# Nanobody substitutions against a DUF5615 protein

The target is a DUF5615 domain-containing protein from Lewinellaceae, possibly one domain of it.

Target sequence: MKFLVDTQLPFKLAVALRRMGFEASHTTDYKNGHLLDDEKIREIAIENQQVIITKDADFFNAYILFGAPPKVLYLTFGNISNKALLTYFQDHFEAIYDLFDADSEIIELSRAGYADRTLST

Starting nanobody, numbered sequentially rather than by an antibody scheme: EVQLVESGGGLVQAGGSLRLSCAASGSISSLSAMRWYRQAPGKQRELVASINARGIPKYVDSVKGRFTISRDNAENTLYLQMNSLKPEDTAVYYCWDYRLPKGASEYWGQGTQVTVSS

A model of the two together, with the target as the first chain:
Amino acid sequence: MKFLVDTQLPFKLAVALRRMGFEASHTTDYKNGHLLDDEKIREIAIENQQVIITKDADFFNAYILFGAPPKVLYLTFGNISNKALLTYFQDHFEAIYDLFDADSEIIELSRAGYADRTLST
Amino acid sequence: EVQLVESGGGLVQAGGSLRLSCAASGSISSLSAMRWYRQAPGKQRELVASINARGIPKYVDSVKGRFTISRDNAENTLYLQMNSLKPEDTAVYYCWDYRLPKGASEYWGQGTQVTVSS
């Protein structure tokens, strides 16, 4: 299972995920990646079978309209330091990974922990 | 901006059928995803069926094979065909609409009562 960290999130998050043993990239790993809009980021994630990690509501809204793919990890912390962000990922990401592996499609991560927002059928 | 009006509810015997309609009006020029929810007395509102902006339907397990969601984009109307109705299907059924990527809004109908007698 592969992950794509959105431009607005720190590159250090992708590095931390790799250190934890997960396959993760950042949008800046692509040529001109800092210039990619949300539609292009979704296209890349679909083509490469990546779960998007983002704080941008546009990815949540696209999931509601179109569903997965792509799967989305949606961050709703508000303002947060990189150190605190990495701590929340260290605390919760293995459980979040297991949910995506068990066919969850969208998960919210916040100061309160994580919640599965996937639409049941 | 979007108004939703459900109809087609009523009293039906177990094993019977009903067809619910949800007419959408107002500013409806954008892509939308639509759903049916239901709420039985003393219970939380629960998802029943959904249809995404590409027209792909999904159902919860308890209604799969009995209920069919569909949408007529020309009439801006969502449907729920309910067959093989059971007393446990008794609830108020709500239409839900989600529109626009920017400034996205969810809209709810007023609900329509479905009562299934044994």

All structures and binding effects here, however plausible, are computed rather than measured.

## 1. Arginine 35 to leucine

Changing the nanobody's arginine 35 to leucine, in CDR1, makes predicted affinity much lower. Arg35 rests against the target's Leu119, and without it the model finds no reliable binding arrangement. Leucine might seem a natural partner for another leucine, but arginine's reach or polar tip may matter more. The starting sequence remains the working design.

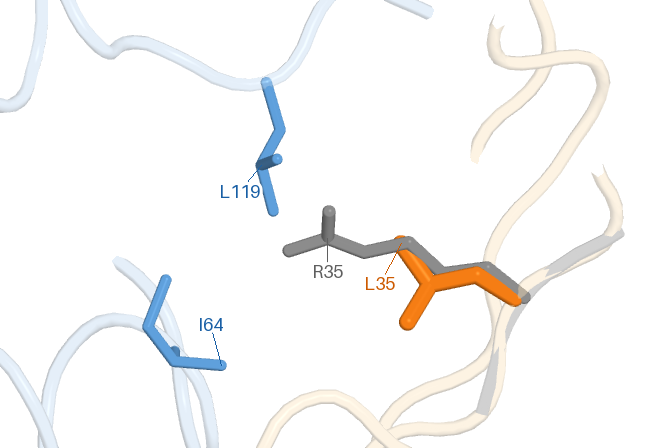
Arginine 35 to leucine, overlaid on the earlier pose near target Ile64 and Leu119, with the old side chain gray, the new one orange and target residues blue. The close-ups each come from a single predicted structure, whose polar contacts are dashed; the text goes by what most predictions agree on, which may be fewer bonds.

## 2. Tyrosine 98 to isoleucine

In CDR3, tyrosine 98 to isoleucine is predicted to destabilize the complex severely. Tyr98 hydrogen-bonds to the target's Asn61 and lies against both Asn61 and Ile64, on a helix. Isoleucine has neither the ring nor the hydroxyl, so either loss could explain why the variant's placement is uncertain.

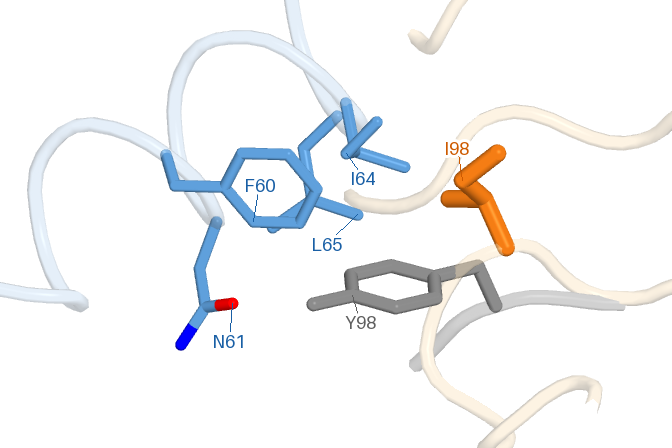
Tyrosine 98 to isoleucine, overlaid on the earlier pose beside target Asn61, Ile64 and Leu65.

## 3. Serine 32 to phenylalanine

The variant with serine 32 to phenylalanine, in CDR1, is far inferior by the score. Ser32 only grazes the target's Leu65, and the variant has no dependable docking position. A large ring may crowd the interface or distort the loop.

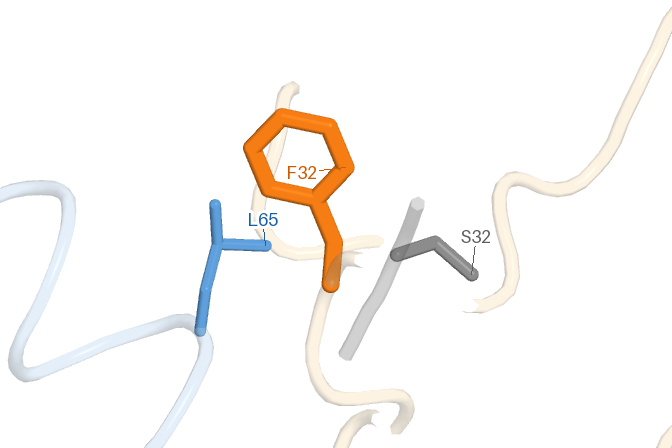
Serine 32 to phenylalanine, overlaid on the earlier pose near target Leu65.

## 4. Lysine 58 to threonine

Predicted binding is essentially unchanged by lysine 58 to threonine, in CDR2. Lys58 forms a salt bridge with the target's Glu105 and touches Thr121, while the shorter threonine makes no lasting contact. Meanwhile, the nanobody's Arg54 gains a hydrogen bond to the backbone of target Phe66. That may compensate, or the salt bridge may contribute little. The working design keeps lysine.

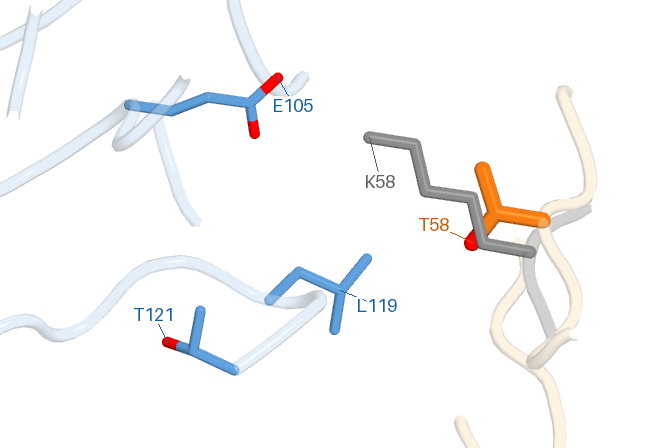
Lysine 58 to threonine, with target Glu105, Leu119 and Thr121.

## 5. Tyrosine 98 to phenylalanine

With tyrosine 98 to phenylalanine, predicted affinity is far lower. The ring survives, but the hydroxyl available to bond with the target's Asn61 is gone, and the model cannot place the nanobody with confidence. Together with the isoleucine variant, this suggests that hydrophobic packing alone is insufficient here.

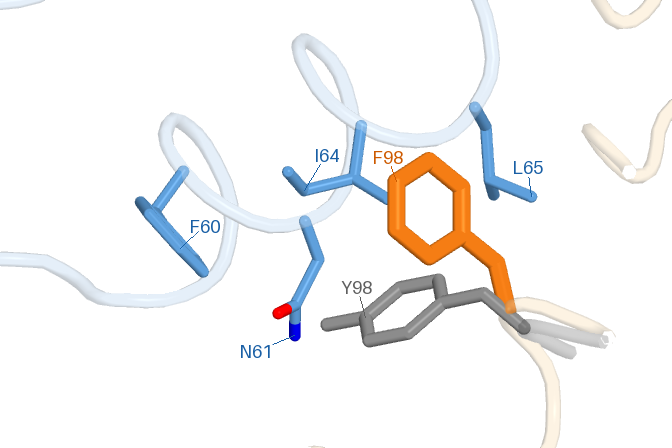
Tyrosine 98 to phenylalanine, overlaid on the earlier pose beside target Asn61, Ile64 and Leu65.

## 6. Tyrosine 59 to phenylalanine

Substituting tyrosine 59 to phenylalanine, in CDR2, gives weaker predicted binding. Tyr59 only brushes the target's Thr121, yet removing its hydroxyl leaves the binding arrangement uncertain. So faint a contact does not explain the result.

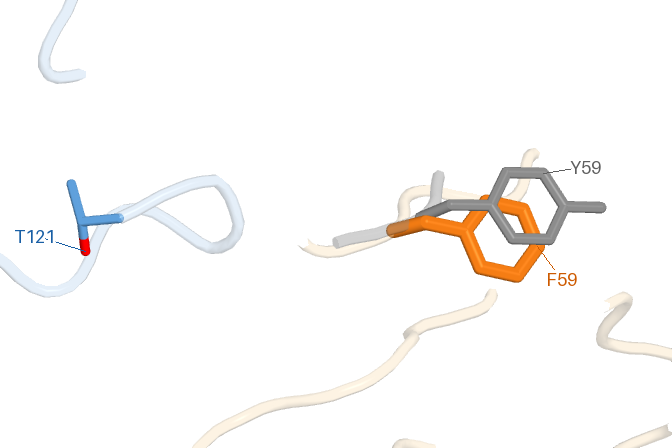
Tyrosine 59 to phenylalanine, with target Thr121.

## 7. Serine 32 to threonine, arginine 35 to tryptophan, arginine 54 to lysine

Together, serine 32 to threonine, arginine 35 to tryptophan and arginine 54 to lysine are predicted to destabilize the complex greatly. The original residues meet the target at Leu65 (lightly), Leu119 and Phe66, respectively, and the variant yields no trustworthy pose. Tryptophan is the biggest change in shape, but no single substitution can be blamed.

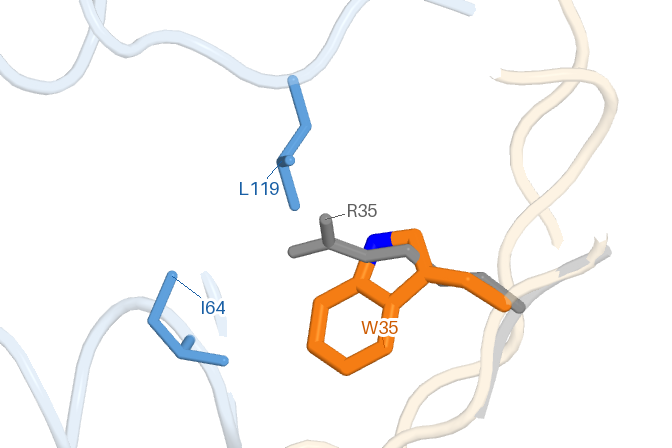
Arginine 35 to tryptophan, overlaid on the earlier pose near target Ile64 and Leu119.

## 8. Asparagine 52 to phenylalanine

Asparagine 52 to phenylalanine, in CDR2, makes predicted affinity higher. Asn52 touches the target's Phe66 and hydrogen-bonds to its backbone. Phenylalanine gives up that bond but spreads across Phe66, Gly67 and Leu119, while the nanobody's Arg54 gains a hydrogen bond to the backbone of target Pro69. Broader nonpolar contact and the new bond plausibly outweigh the loss. This variant becomes the working design.

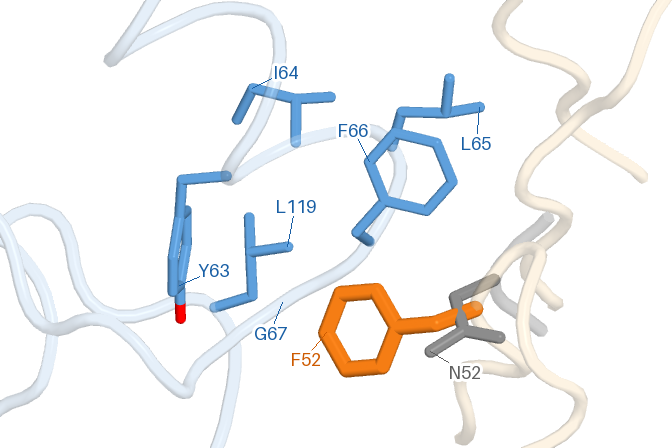
Asparagine 52 to phenylalanine, with target residues including Phe66, Gly67 and Leu119.

## 9. Arginine 54 to valine

Predicted binding is much weaker with arginine 54 to valine, in CDR2. Arg54 lies along the target's Phe66 and bonds to the Pro69 backbone in the loop just beyond the helix. Valine is short and has no side-chain hydrogen-bond donor, which may be why no convincing complex emerges.

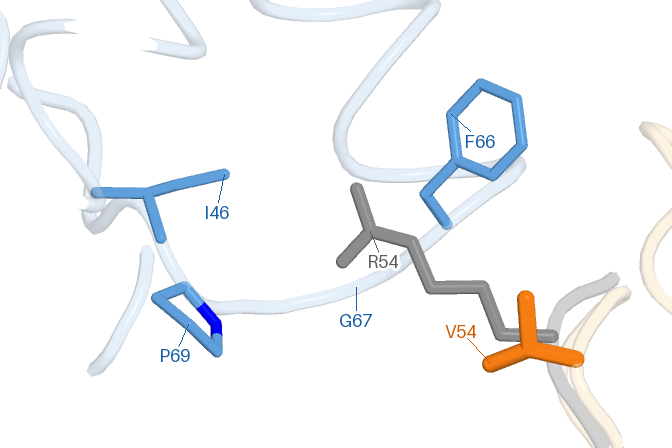
Arginine 54 to valine, overlaid on the earlier pose near target Phe66, Gly67 and Pro69.

## 10. Leucine 31 to isoleucine, arginine 35 to histidine, leucine 100 to aspartate

Combining leucine 31 to isoleucine, arginine 35 to histidine and leucine 100 to aspartate gives a variant far inferior by the score. In the working design, Leu31 in CDR1 contacts the target's Phe66, Arg35 contacts Leu119, and Leu100 in CDR3 covers Asn61 and Leu65. The variant cannot be positioned reliably. A charge beside Leu65 could be costly, as could losing Arg35, but the effects cannot be separated.

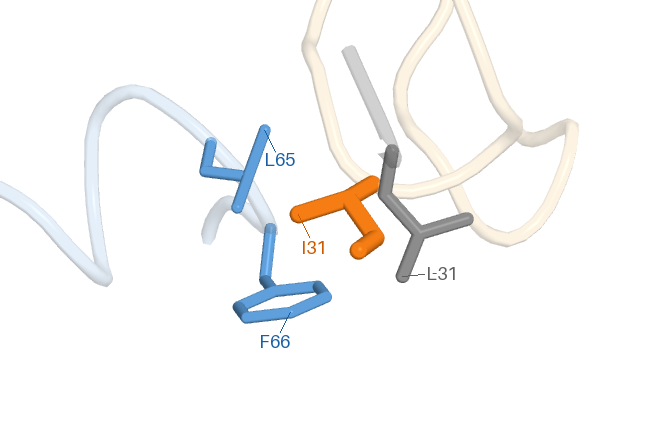
Leucine 31 to isoleucine, overlaid on the earlier pose beside target Leu65 and Phe66.

## 11. Tyrosine 98 to methionine

Tyrosine 98 to methionine leaves predicted affinity much lower. Tyr98 now sits against the target's Ile64 and Leu65 while still bonding to Asn61, and with methionine the pose is in doubt. A flexible, greasy chain could suit those nonpolar neighbors, but like isoleucine and phenylalanine it lacks the hydroxyl, the likely common cause.

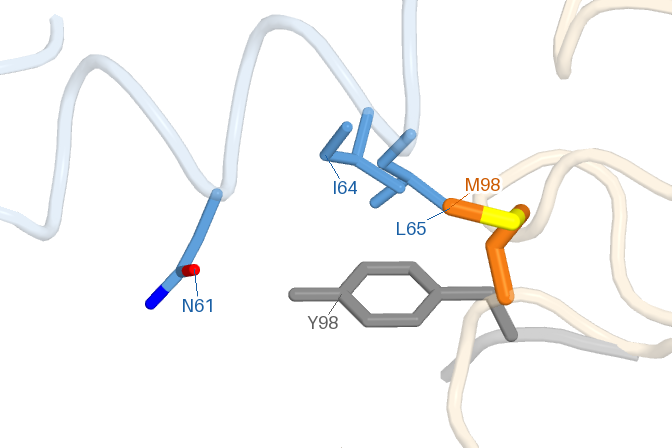
Tyrosine 98 to methionine, overlaid on the earlier pose beside target Asn61, Ile64 and Leu65.

## 12. Tyrosine 59 to glutamate

The substitution of tyrosine 59 to glutamate is predicted to destabilize the complex. Tyr59 has no persistent target contact in the working design, and glutamate just skims the target's Thr121. Elsewhere, the nanobody's Arg54 loses its bond to the Pro69 backbone and its Tyr98 loses contact with Leu65. The cost therefore looks indirect, perhaps through a shift in how the nanobody sits.

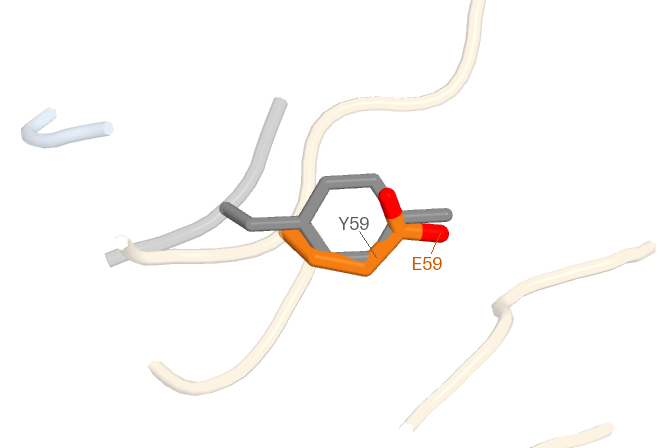
Tyrosine 59 to glutamate, with no target residue close enough to draw.

## 13. Leucine 31 to phenylalanine

For leucine 31 to phenylalanine, predicted binding is far weaker. Leu31 nestles against the target's Phe66, and the variant has no well-defined docking position. Two aromatic rings can pack favorably, but this spot may depend on leucine's particular shape.

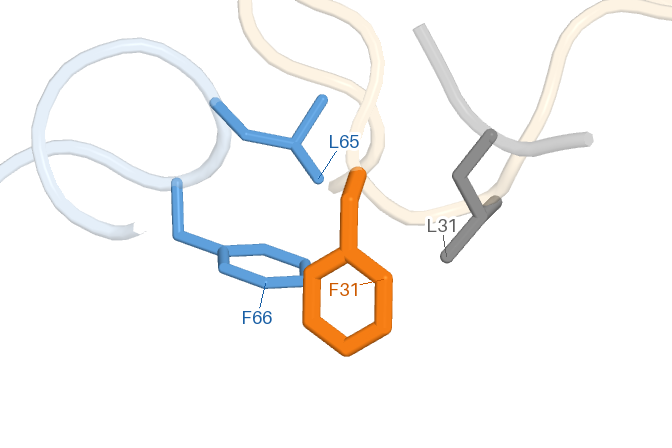
Leucine 31 to phenylalanine, overlaid on the earlier pose beside target Leu65 and Phe66.

## 14. Proline 101 to glycine

In CDR3, proline 101 to glycine is superior by the score. Neither residue holds a contact with the target, so contacts do not explain the gain. Glycine frees a backbone that proline restricts, which might help the loop seat the nanobody's nearby Tyr98 and Leu100. Gly101 joins Phe52 in the working design.

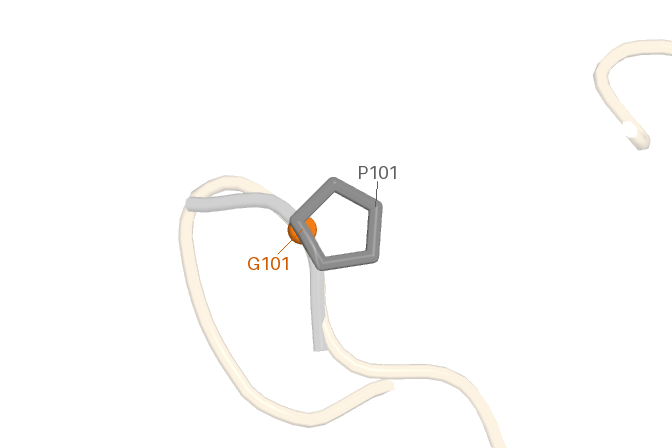
Proline 101 to glycine, with no target residue close enough to draw.

## 15. Phenylalanine 52 to histidine

Predicted affinity is lower with phenylalanine 52 to histidine. Phe52 now contacts the target's Ile64, Phe66 and Gly67. Histidine keeps the latter two and adds a hydrogen bond to the Phe66 backbone, but loses Ile64. As with asparagine, that bond apparently does not make up for reduced nonpolar contact.

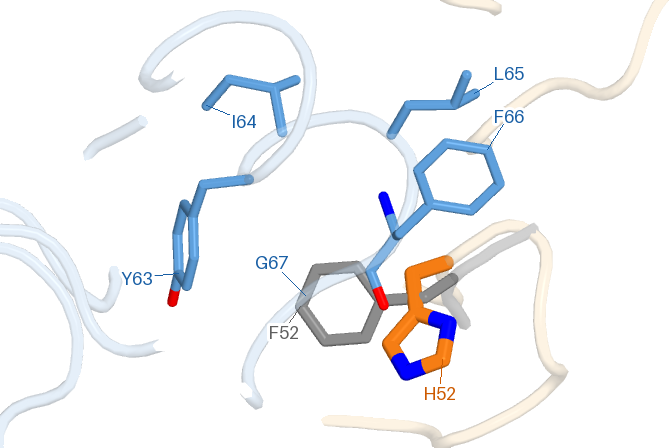
Phenylalanine 52 to histidine, with target residues including Ile64, Phe66 and Gly67.

## 16. Phenylalanine 52 to threonine, alanine 104 to proline, serine 105 to valine

Made together, phenylalanine 52 to threonine, alanine 104 to proline and serine 105 to valine are predicted to stabilize the complex. Thr52 gives up the target's Ile64 and Gly67 but still touches Phe66 and hydrogen-bonds to its backbone. In CDR3, Pro104 settles against the target's Asn61, which alanine only grazed, and may also stiffen the loop. The nanobody's position 105 makes no sustained contact before or after.

Thr52's contacts resemble those of the original asparagine, so the gain could come from CDR3, but no variant isolates the cause. All three substitutions enter the working design.

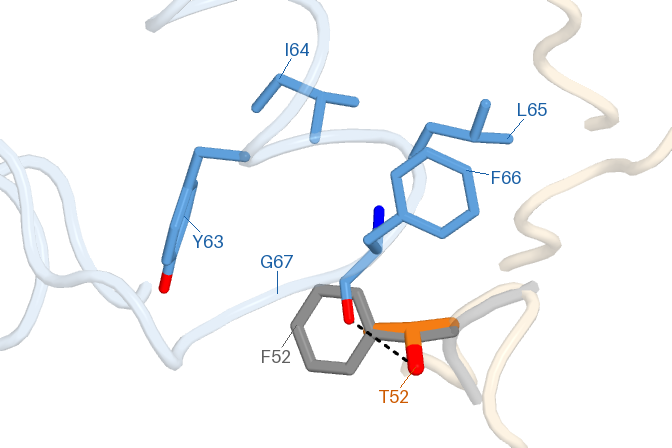
Phenylalanine 52 to threonine, with target residues including Ile64, Phe66 and Gly67.

## 17. Tyrosine 59 to histidine

With tyrosine 59 to histidine, predicted binding stays about the same. Tyr59 lightly touches the target's Leu119, and histidine has no regular target contact. Given the phenylalanine and glutamate results, this position may prefer a ring with a polar group, though each was tested in a different background. The working design keeps tyrosine.

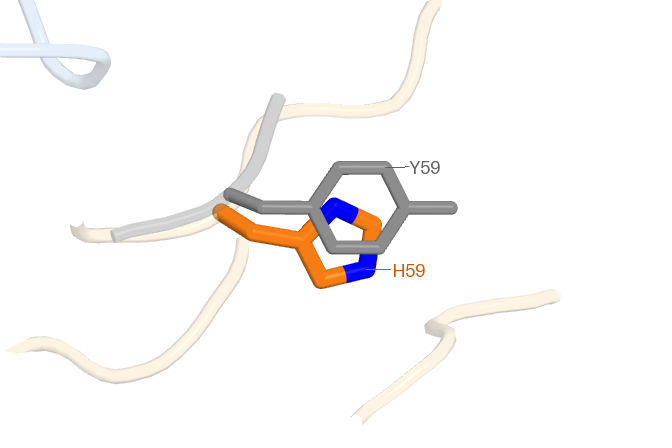
Tyrosine 59 to histidine, with no target residue close enough to draw.

## What this target wants from a binder

The best design is variant 16, which differs from the start at Thr52, Gly101, Pro104 and Val105. Its predicted binding is far stronger than the starting nanobody's, and its modelled interface is moderately confident.

Final sequence: EVQLVESGGGLVQAGGSLRLSCAASGSISSLSAMRWYRQAPGKQRELVASITARGIPKYVDSVKGRFTISRDNAENTLYLQMNSLKPEDTAVYYCWDYRLGKGPVEYWGQGTQVTVSS

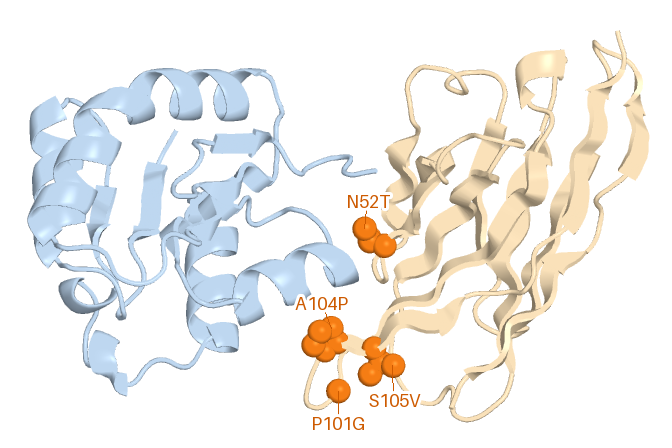
The final complex, with the target pale blue, the nanobody pale orange and side chains that differ from the start shown as orange spheres.

The predictions favor a binder that covers the target's helical patch of Asn61, Ile64, Leu65 and Phe66 with snug nonpolar contacts and a few hydrogen bonds. The nanobody's Leu31, Ala33, Ala53 and Leu100 cover Leu65 and Phe66, with Ala53 also bonding backbone to backbone with Leu65. Position 98 appears to need tyrosine's hydroxyl for target Asn61, and position 54 a long donor such as arginine for the Pro69 backbone.

At the nanobody's position 52, the predictions favor phenylalanine over asparagine or histidine, while threonine does well in company with Pro104 and Val105. They also favor glycine over proline at 101. The salt bridge from Lys58 to target Glu105 appears dispensable.

The changes to avoid, by these predictions, are a bulky ring at the nanobody's position 31 or 32, a purely nonpolar residue at 98, valine at 54, and phenylalanine or glutamate at 59. Arg35 is also best kept, since every variant replacing it has much weaker predicted binding, although only leucine is tested alone.